The target was a subtilase-like protein from Mesangiospermae, possibly a single domain of it, with this sequence: MAQKGTSTVGAGDEEARVHIVYTQPPEEEPEAYHVRTLTSVLGSEEAAREALIYSYSAAANGFSAKLTPKQVVDISNQPGVLQVTPSQNLQLH

The starting binder was an antibody Fv with these heavy-chain and light-chain sequences: VH: DVHLQESGPGLVKPSQSLSLTCYVTGYSNISDLEWTWIRQFPGNKLEWMGYIAPEDILIYNPSLKNRISITRDTSKNQFFLKLNSVTAEDTASYYCAAGPSKDKPNFAYWGQGTTLTVSS VL: QIVLTQSPAIMSASPGEKVTLTCSASSTIGSYGLYWYQQKPGSSPKLWIYSSPKLLSGVPARFSGSGSGTSYSLTISSLEAEDGASYFCHQIYQIPLTFGGGTKLEIK

Modelled complex:
Amino acid sequence: MAQKGTSTVGAGDEEARVHIVYTQPPEEEPEAYHVRTLTSVLGSEEAAREALIYSYSAAANGFSAKLTPKQVVDISNQPGVLQVTPSQNLQLH
Amino acid sequence: DVHLQESGPGLVKPSQSLSLTCYVTGYSNISDLEWTWIRQFPGNKLEWMGYIAPEDILIYNPSLKNRISITRDTSKNQFFLKLNSVTAEDTASYYCAAGPSKDKPNFAYWGQGTTLTVSS
Amino acid sequence: QIVLTQSPAIMSASPGEKVTLTCSASSTIGSYGLYWYQQKPGSSPKLWIYSSPKLLSGVPARFSGSGSGTSYSLTISSLEAEDGASYFCHQIYQIPLTFGGGTKLEIK
Repeated sequence: MAQKGTSTVGAGDEEARVHIVYTQPPEEEPEAYHVRTLTSVLGSEEAAREALIYSYSAAANGFSAKLTPKQVVDISNQPGVLQVTPSQNLQLH
Repeated sequence: DVHLQESGPGLVKPSQSLSLTCYVTGYSNISDLEWTWIRQFPGNKLEWMGYIAPEDILIYNPSLKNRISITRDTSKNQFFLKLNSVTAEDTASYYCAAGPSKDKPNFAYWGQGTTLTVSS
Repeated sequence: QIVLTQSPAIMSASPGEKVTLTCSASSTIGSYGLYWYQQKPGSSPKLWIYSSPKLLSGVPARFSGSGSGTSYSLTISSLEAEDGASYFCHQIYQIPLTFGGGTKLEIK
């Protein structure tokens, strides 16, 4: 199970970084759910689609998005969100 | 349009490993999608094997978990299947397939398949 | 895992007939989760219906998908000779992603 947490970087606390957001299986098409969930935190569908990197289609039940530390806290409280983890792969590439 | 083509050895002996390559053209950054291996046995039964997805997410069929490895090489626009400790039951046609994109639903693009026979 | 059962395994029908293929799931899948593929001999499977009942662009309008929960159907309103193929259902709701055993549709 992916760990709960926020990516915290001292002087860059408002900087958006890639996170994996794990969710329960949605009742609707997954991307529609993912965009709606991001919209609830980011304030508009336009901002949501800009932050969304990938909507995992099959049974991985989640998406990757660029989120600030505050947004990570907010999205962790959204219905159906199980866990939010920072993406380590951006640091290794 | 995305085009996929599988390549592999055709014949592998039992207990060895099979290695397959999927060559991707018409799509410039394979780190941006889910890339999948599916096989079809004699008698036409299809089995999803697993995929590699953005942010290096790997999902495998539990039936293959300890034998399967899927990797990719973004610089070559290729992704790979390795299956260890093969038996005659691994004889199948092997397909690579693309996950959903902005314009196309899941598995709208498949390779033509490559037949792999496991025989002593 | 979710088992998809397709009945019948082999079906014969004449051009002009209405044909219905079924797919039954061992547990409920999401409404977005059921896909149909057409496969002709010597070719790879081709996506036909996605997130049932949506038709892939280029699929003839005589094809339709229906169903919900555990019971899904693919219907051909008036069969044409070119429709002879094997048809597979597929679910993407739960790991492992599974396929049905297929229905082979033979043209008389």

The site comprised strand residues of the target, including Val18, Ile20 and Tyr54, a loop from Tyr56 to Asn61, and a proline- and glutamate-rich stretch from Pro25 to Pro30. Numbering is sequential along each chain. All structures and binding effects described here were computed, not measured. Each round edited the incumbent, the best design up to that point, and was compared with it.

In round 1, light-chain Ile92Ala in CDR-L3 was predicted to leave binding essentially unchanged. Isoleucine had only grazed target Ser57, Ala58 and Ala59, and alanine still grazed Ser57 and Ala58. Heavy-chain Glu34 gained hydrogen bonds to target Tyr54 and the Ala58 backbone but lost one to Ser57, changes that may have offset each other. The starting design remained the incumbent.

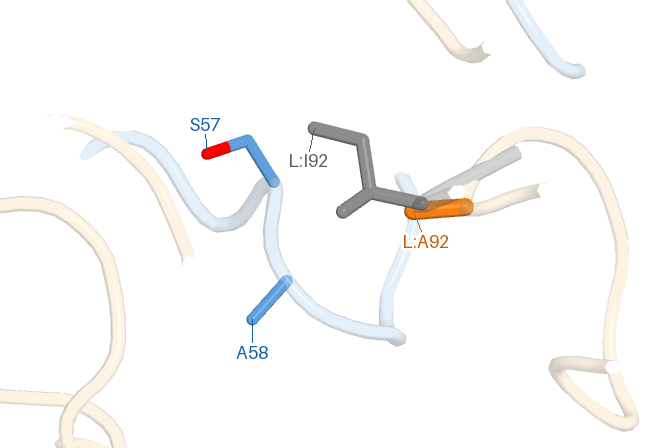
Light-chain Ile92Ala beside target Ser57 and Ala58, with the old side chain gray, the new one orange and target residues blue. Each close-up shows one of several predicted models, with close polar atoms joined by dashes; the text goes by what most predictions agree on, which may be fewer bonds.

Round 2 combined heavy-chain Ile57Val and Ser101Val and was expected to enhance affinity. In CDR-H2, isoleucine had packed against target Tyr56, whereas valine met both Tyr56 and Ile20, suggesting a good fit to this hydrophobic surface. Position 101 in CDR-H3 had no stable target contact with either residue. Neither edit could be credited alone, and both were carried forward.

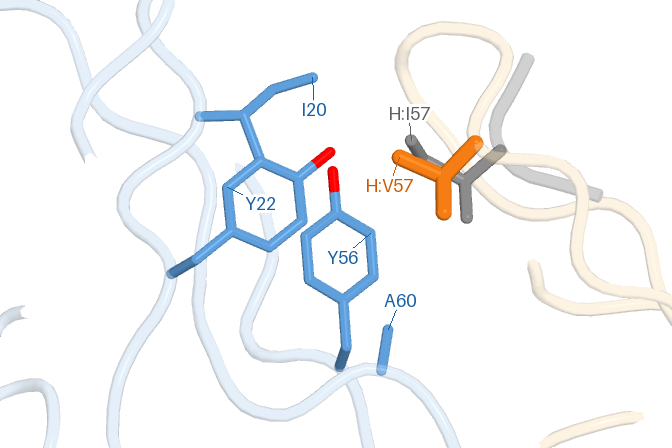
Heavy-chain Ile57Val with target Ile20, Tyr22, Tyr56 and Ala60.

Light-chain Ser31Ile, in round 3, was computed to be neutral. The CDR-L1 serine had lain against target Glu27 and Glu28 and hydrogen-bonded to the Glu28 backbone. Isoleucine kept only the packing with Glu28, so that bond appeared dispensable. The edit was not kept.

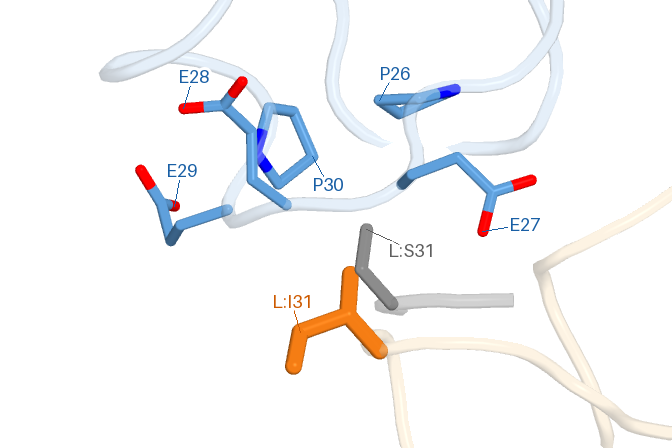
Light-chain Ser31Ile beside target residues Pro26 to Pro30.

Round 4 tried light-chain Ser31His, with no appreciable change in predicted affinity. Histidine preserved the packing against target Glu27 and Glu28 and bonded to the backbone of Glu27 instead of Glu28, while light-chain Tyr32 gained contact with target Ala58. The position seemed to tolerate quite different chemistries, and serine stayed.

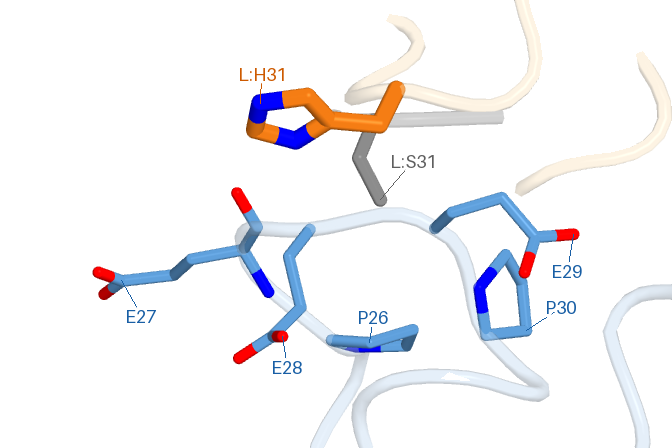
Light-chain Ser31His with target Glu27, Glu28 and their neighbors.

In round 5, heavy-chain Pro54Val with Asp56Tyr was predicted to weaken binding greatly. The CDR-H2 proline had packed against target Tyr54 and Tyr56, its backbone hydrogen-bonding to Tyr56; valine retained only the Tyr54 contact. Heavy-chain position 56, formerly just brushing target Gln88, now met Leu90 and made a backbone hydrogen bond to Ser87. The antibody adopted a different pose, for which either edit could have been responsible, and both were discarded.

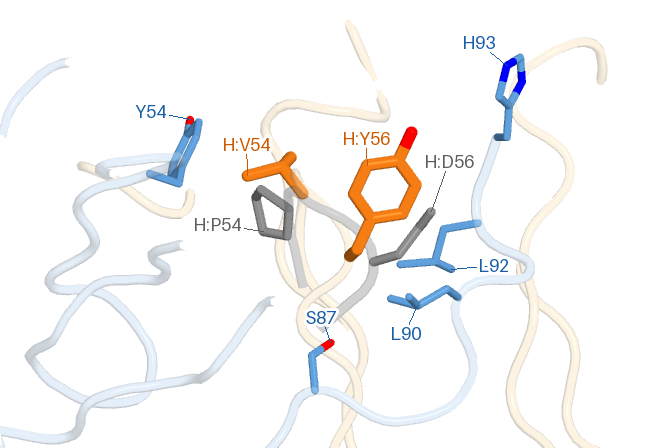
Heavy-chain Asp56Tyr and Pro54Val with target Tyr54, Ser87 and Leu90, the old binder laid onto the new pose.

Round 6 introduced heavy-chain Glu55Phe, which was expected to have little effect on affinity. The CDR-H2 glutamate had contacted target Val18, Ile20 and Ser87 and hydrogen-bonded to Ser87. Phenylalanine gave up Ser87 but covered Val18, Ile20, Ile53 and Ser64. Broader packing on the strands plausibly compensated for the lost bond, and the incumbent stood.

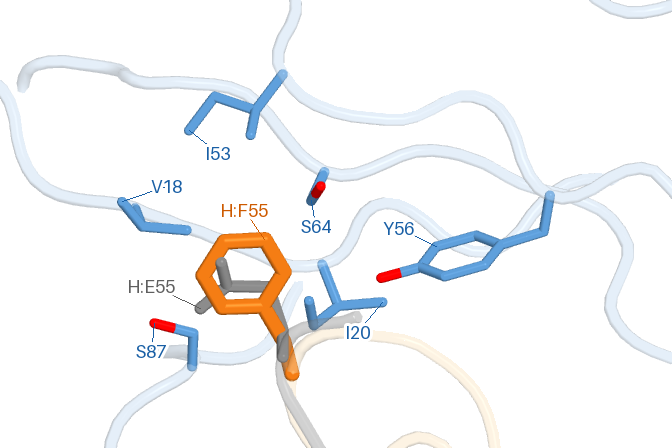
Heavy-chain Glu55Phe among target Val18, Ile20, Ile53, Ser64 and Ser87.

Heavy-chain Pro54Ala, in round 7, was computed to be unfavorable. Alanine maintained the contact with target Tyr54 and the backbone bond to Tyr56, but no longer packed against Tyr56. Valine had lost the same packing, suggesting that the proline ring suited this pair of tyrosines and perhaps also held CDR-H2 in shape. Proline was retained.

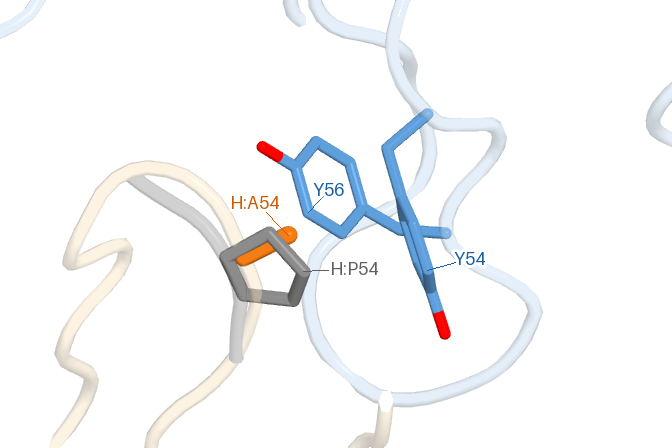
Heavy-chain Pro54Ala with target Tyr54 and Tyr56.

Round 8 paired heavy-chain Ala53Lys with light-chain Tyr32Phe and was expected to reduce affinity. The CDR-H2 lysine kept alanine's contact with target Tyr56 and added a hydrogen bond to the Ala58 backbone. In CDR-L1, phenylalanine still met target Pro26 and Pro30 and added Glu28 and Glu29, but lacked tyrosine's hydrogen bond to Asn61. The pose shifted, and heavy-chain Glu34 lost its packing with target Tyr54 and its bonds to Ser57. That disruption may explain the result but could not be assigned to either edit, and neither was kept.

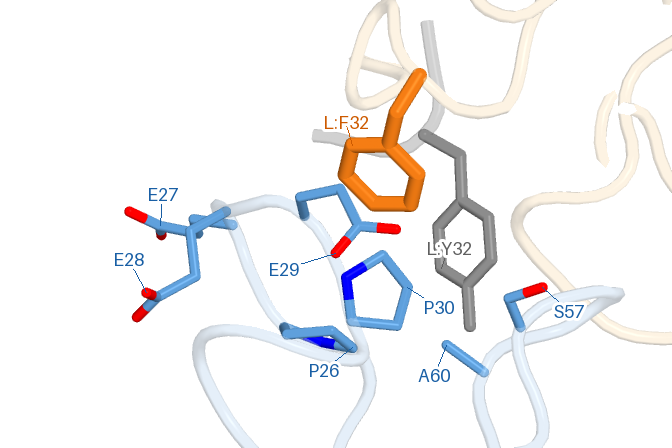
Light-chain Tyr32Phe with target Pro26, Glu28, Glu29 and Pro30.

In round 9, light-chain Ile95Pro was predicted to strengthen binding. Both residues packed against target Ala59, so the contacts did not explain the gain. Proline restricts backbone motion and may have steadied CDR-L3 in its bound shape. This design became the incumbent.

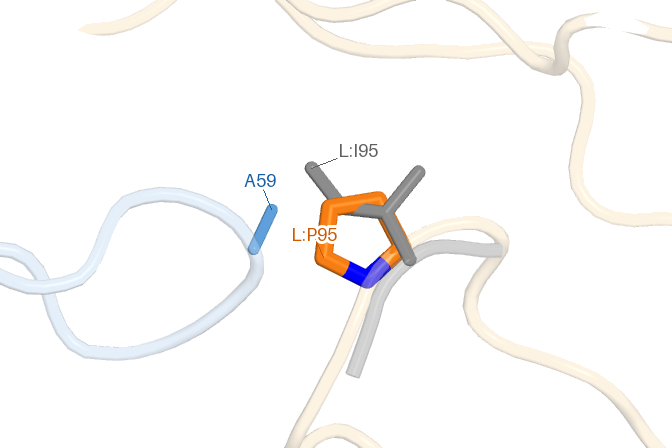
Light-chain Ile95Pro next to target Ala59.

Round 10 made heavy-chain Glu55Ala, and predicted binding weakened. Of glutamate's contacts with target Val18, Ile20 and Ser87, alanine kept only Ile20, and heavy-chain Pro54 lost its packing against target Tyr56. Since phenylalanine had been tolerated without the Ser87 hydrogen bond, insufficient bulk was the likelier cause. Glutamate stayed.

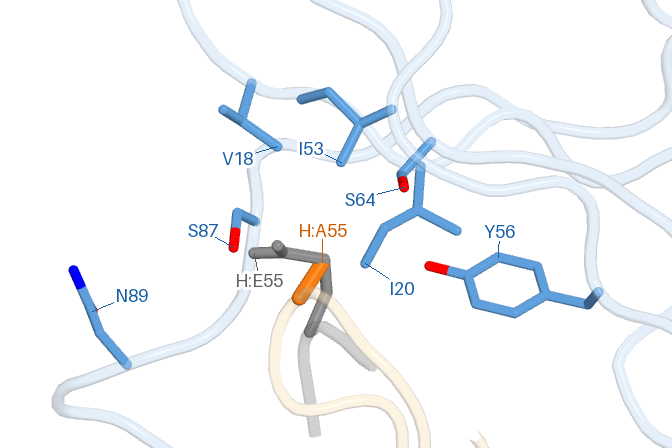
Heavy-chain Glu55Ala with target Val18, Ile20 and Ser87.

Heavy-chain Tyr51Leu and light-chain Tyr32Ser, together in round 11, were computed to be unfavorable. The CDR-H2 leucine still contacted target Ala58 and Ala59 but could not reproduce tyrosine's hydrogen bonds to the Ala58 and Ala60 backbones. Serine lost the ring's packing against target Pro26 and Pro30, only skimming Glu28 to Pro30, and light-chain Ser31 lost its hold on target Glu28. Either substitution could have been costly, and both were dropped.

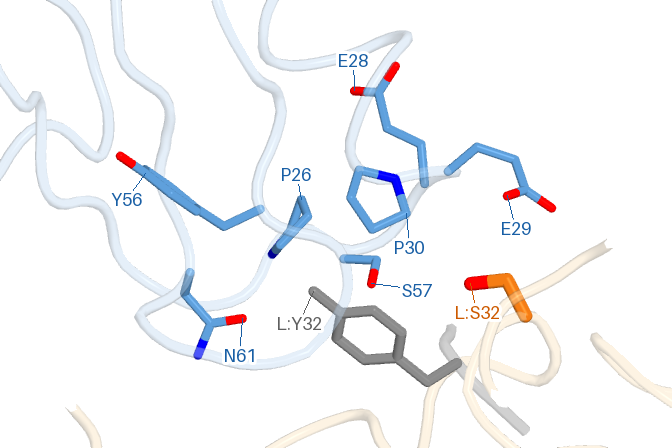
Light-chain Tyr32Ser with target Pro26, Glu28, Glu29 and Pro30.

Round 12 tested light-chain Ile92Thr, which was expected to enhance affinity. Isoleucine had by then packed against target Ala58, whereas threonine only brushed Ser57 and Ala58. Heavy-chain Glu34 and Asn106 gained packing with Ala58, and Glu34 bonded to its backbone, although some contacts with target Ser57 and Glu28 were lost. The smaller residue may have let the heavy chain close in. However, alanine had produced similar Glu34 contacts in an earlier incumbent without benefit, so this explanation was incomplete. Threonine was carried forward.

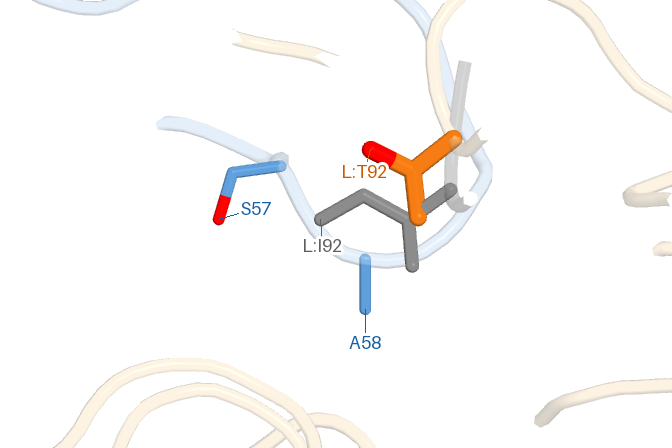
Light-chain Ile92Thr beside target Ser57 and Ala58.

In round 13, light-chain Tyr32Asp was predicted to weaken binding. Tyrosine had rested against target Pro26, Glu28 and Pro30 and hydrogen-bonded to the Pro26 backbone. Aspartate made no lasting contact, and the salt bridge from light-chain Lys54 to target Glu29 disappeared. A short, negative side chain probably suited neither the prolines nor the glutamates, and tyrosine was retained.

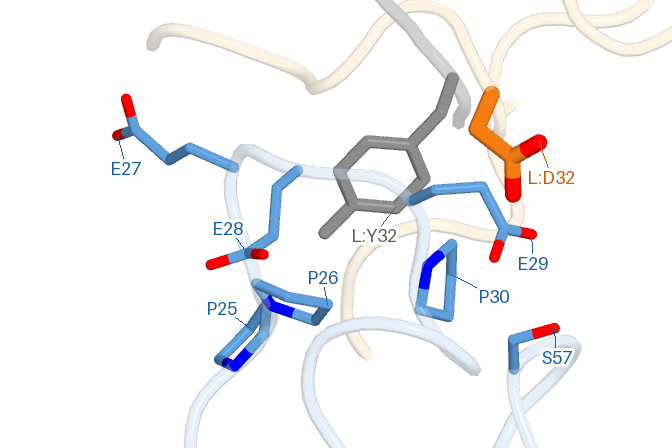
Light-chain Tyr32Asp beside target residues Pro25 to Pro30.

Round 14 combined heavy-chain Glu55Tyr and Ile59Leu, with a neutral computed effect. Tyrosine, much like phenylalanine, exchanged the bond to target Ser87 for packing across Val18, Ile20, Ile53, Ser64 and Asn89. The CDR-H2 leucine added target Ala59 to isoleucine's contact with Ala60. The wider contact brought no evident benefit, and neither edit was adopted.

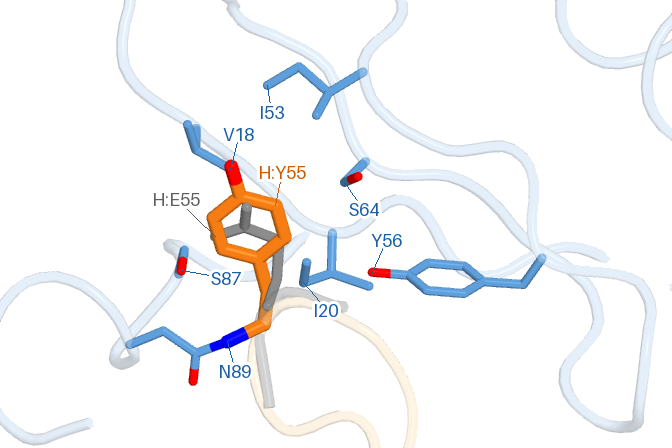
Heavy-chain Glu55Tyr with target Val18, Ile20, Ile53, Ser64 and Asn89.

Heavy-chain Ile59Leu with light-chain Ile29Val, in round 15, was expected to leave affinity about the same. Leucine again reached target Ala59 as well as Ala60, while position 29 in CDR-L1 made no persistent target contact as either residue. The incumbent was unchanged.

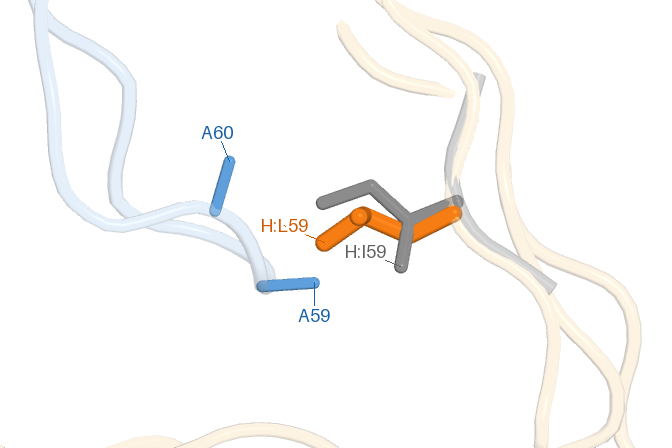
Heavy-chain Ile59Leu with target Ala59 and Ala60.

Round 16 isolated heavy-chain Ile59Leu and was predicted neither to strengthen nor to weaken binding. The added contact with target Ala59 recurred, suggesting that either aliphatic side chain served equally beside these alanines. This also made it unlikely that leucine had masked an effect of its partner edits. Isoleucine stayed.

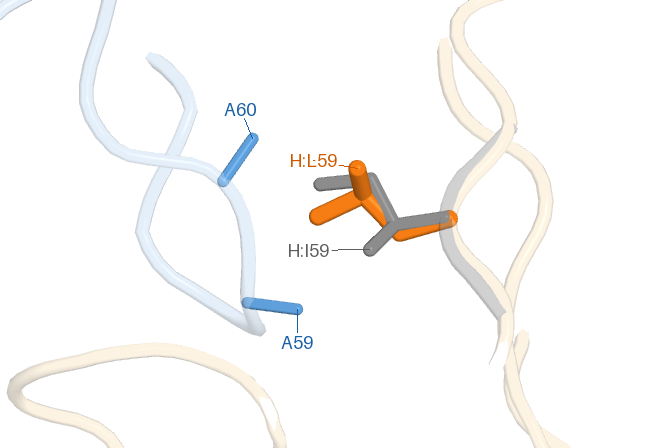
Heavy-chain Ile59Leu against target Ala59 and Ala60.

In round 17, light-chain Gln94Leu and Leu97Val made little difference to computed affinity. These CDR-L3 positions kept their respective contacts with target Pro25 and Ala59. Heavy-chain Trp48 gained packing with target Ala59, and light-chain Thr92 with Ala58. The replacements apparently served as well as the originals, and were not adopted.

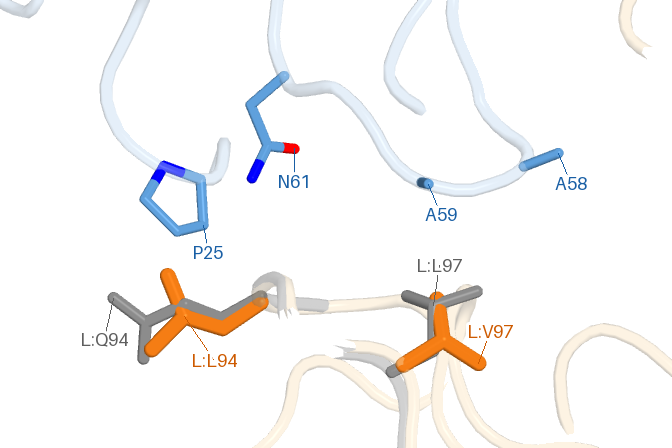
Light-chain Leu97Val and Gln94Leu with target Pro25, Ala58, Ala59 and Asn61.

Round 18 paired heavy-chain Leu33Asn with Val57Ser and was expected to reduce affinity sharply. In CDR-H1, asparagine hydrogen-bonded to target Tyr54, which leucine had scarcely touched. Serine kept valine's contact with target Tyr56 but lost Ile20. A small polar residue may have been a poor match for that hydrophobic surface, though replacing the leucine could also have disturbed CDR-H1. Both edits were discarded.

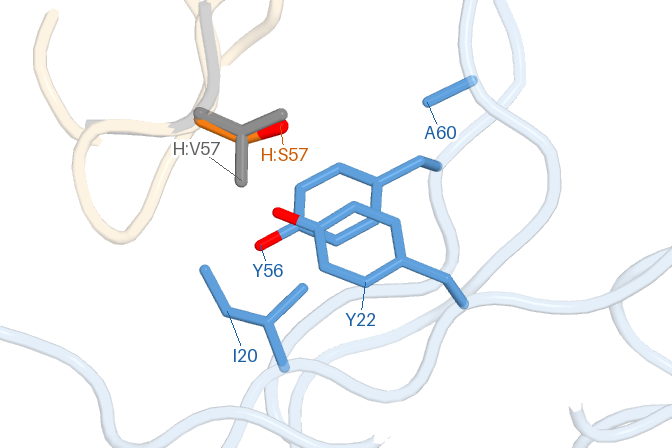
Heavy-chain Val57Ser with target Ile20, Tyr22, Tyr56 and Ala60.

The best design overall was that of round 12, carrying heavy-chain Ile57Val and Ser101Val and light-chain Ile92Thr and Ile95Pro. It was predicted to bind much more strongly than the starting design, through a confidently modelled interface.

Its sequences were: VH: DVHLQESGPGLVKPSQSLSLTCYVTGYSNISDLEWTWIRQFPGNKLEWMGYIAPEDVLIYNPSLKNRISITRDTSKNQFFLKLNSVTAEDTASYYCAAGPVKDKPNFAYWGQGTTLTVSS VL: QIVLTQSPAIMSASPGEKVTLTCSASSTIGSYGLYWYQQKPGSSPKLWIYSSPKLLSGVPARFSGSGSGTSYSLTISSLEAEDGASYFCHQTYQPPLTFGGGTKLEIK

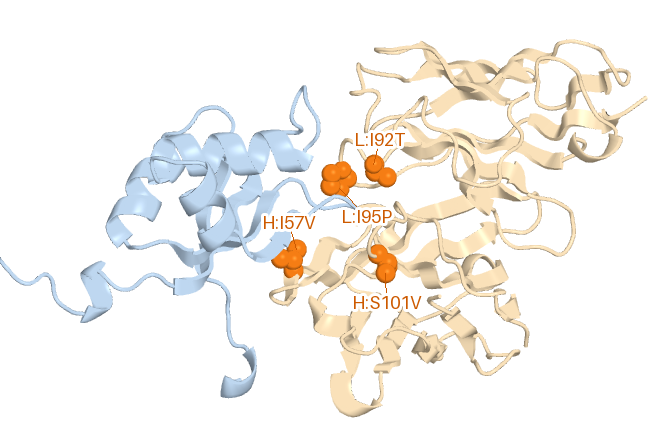
The whole final complex, with the target pale blue, the binder pale orange and side chains that differ from the start as orange spheres.

Across the target's strands and Tyr56, the predictions favored close packing by CDR-H2. This meant proline at heavy-chain 54 against target Tyr54 and Tyr56, and a sizeable residue at heavy-chain 55 over Val18 and Ile20, whether glutamate or an aromatic. Valine at heavy-chain 57, meeting target Ile20 and Tyr56, was also favored, although it was only tested in paired edits.

Along target Ser57 to Ala60, the favored design offered backbone hydrogen bonds from heavy-chain Glu34 and Tyr51, with threonine at light-chain 92 and proline at light-chain 95 nearby. At the acidic stretch, the predictions favored tyrosine at light-chain 32 against target Pro26 and Pro30, accompanied by the salt bridge from light-chain Lys54 to target Glu29. Light-chain 31 and heavy-chain 59 tolerated the substitutions tried.

The predictions argued against alanine at heavy-chain 54 or 55 and aspartate at light-chain 32. Less specifically, they disfavored the paired edits that displaced the pose, removed the tyrosines at heavy-chain 51 and light-chain 32, or made heavy-chain 33 and 57 polar. Added contacts alone were no reliable sign of stronger predicted binding.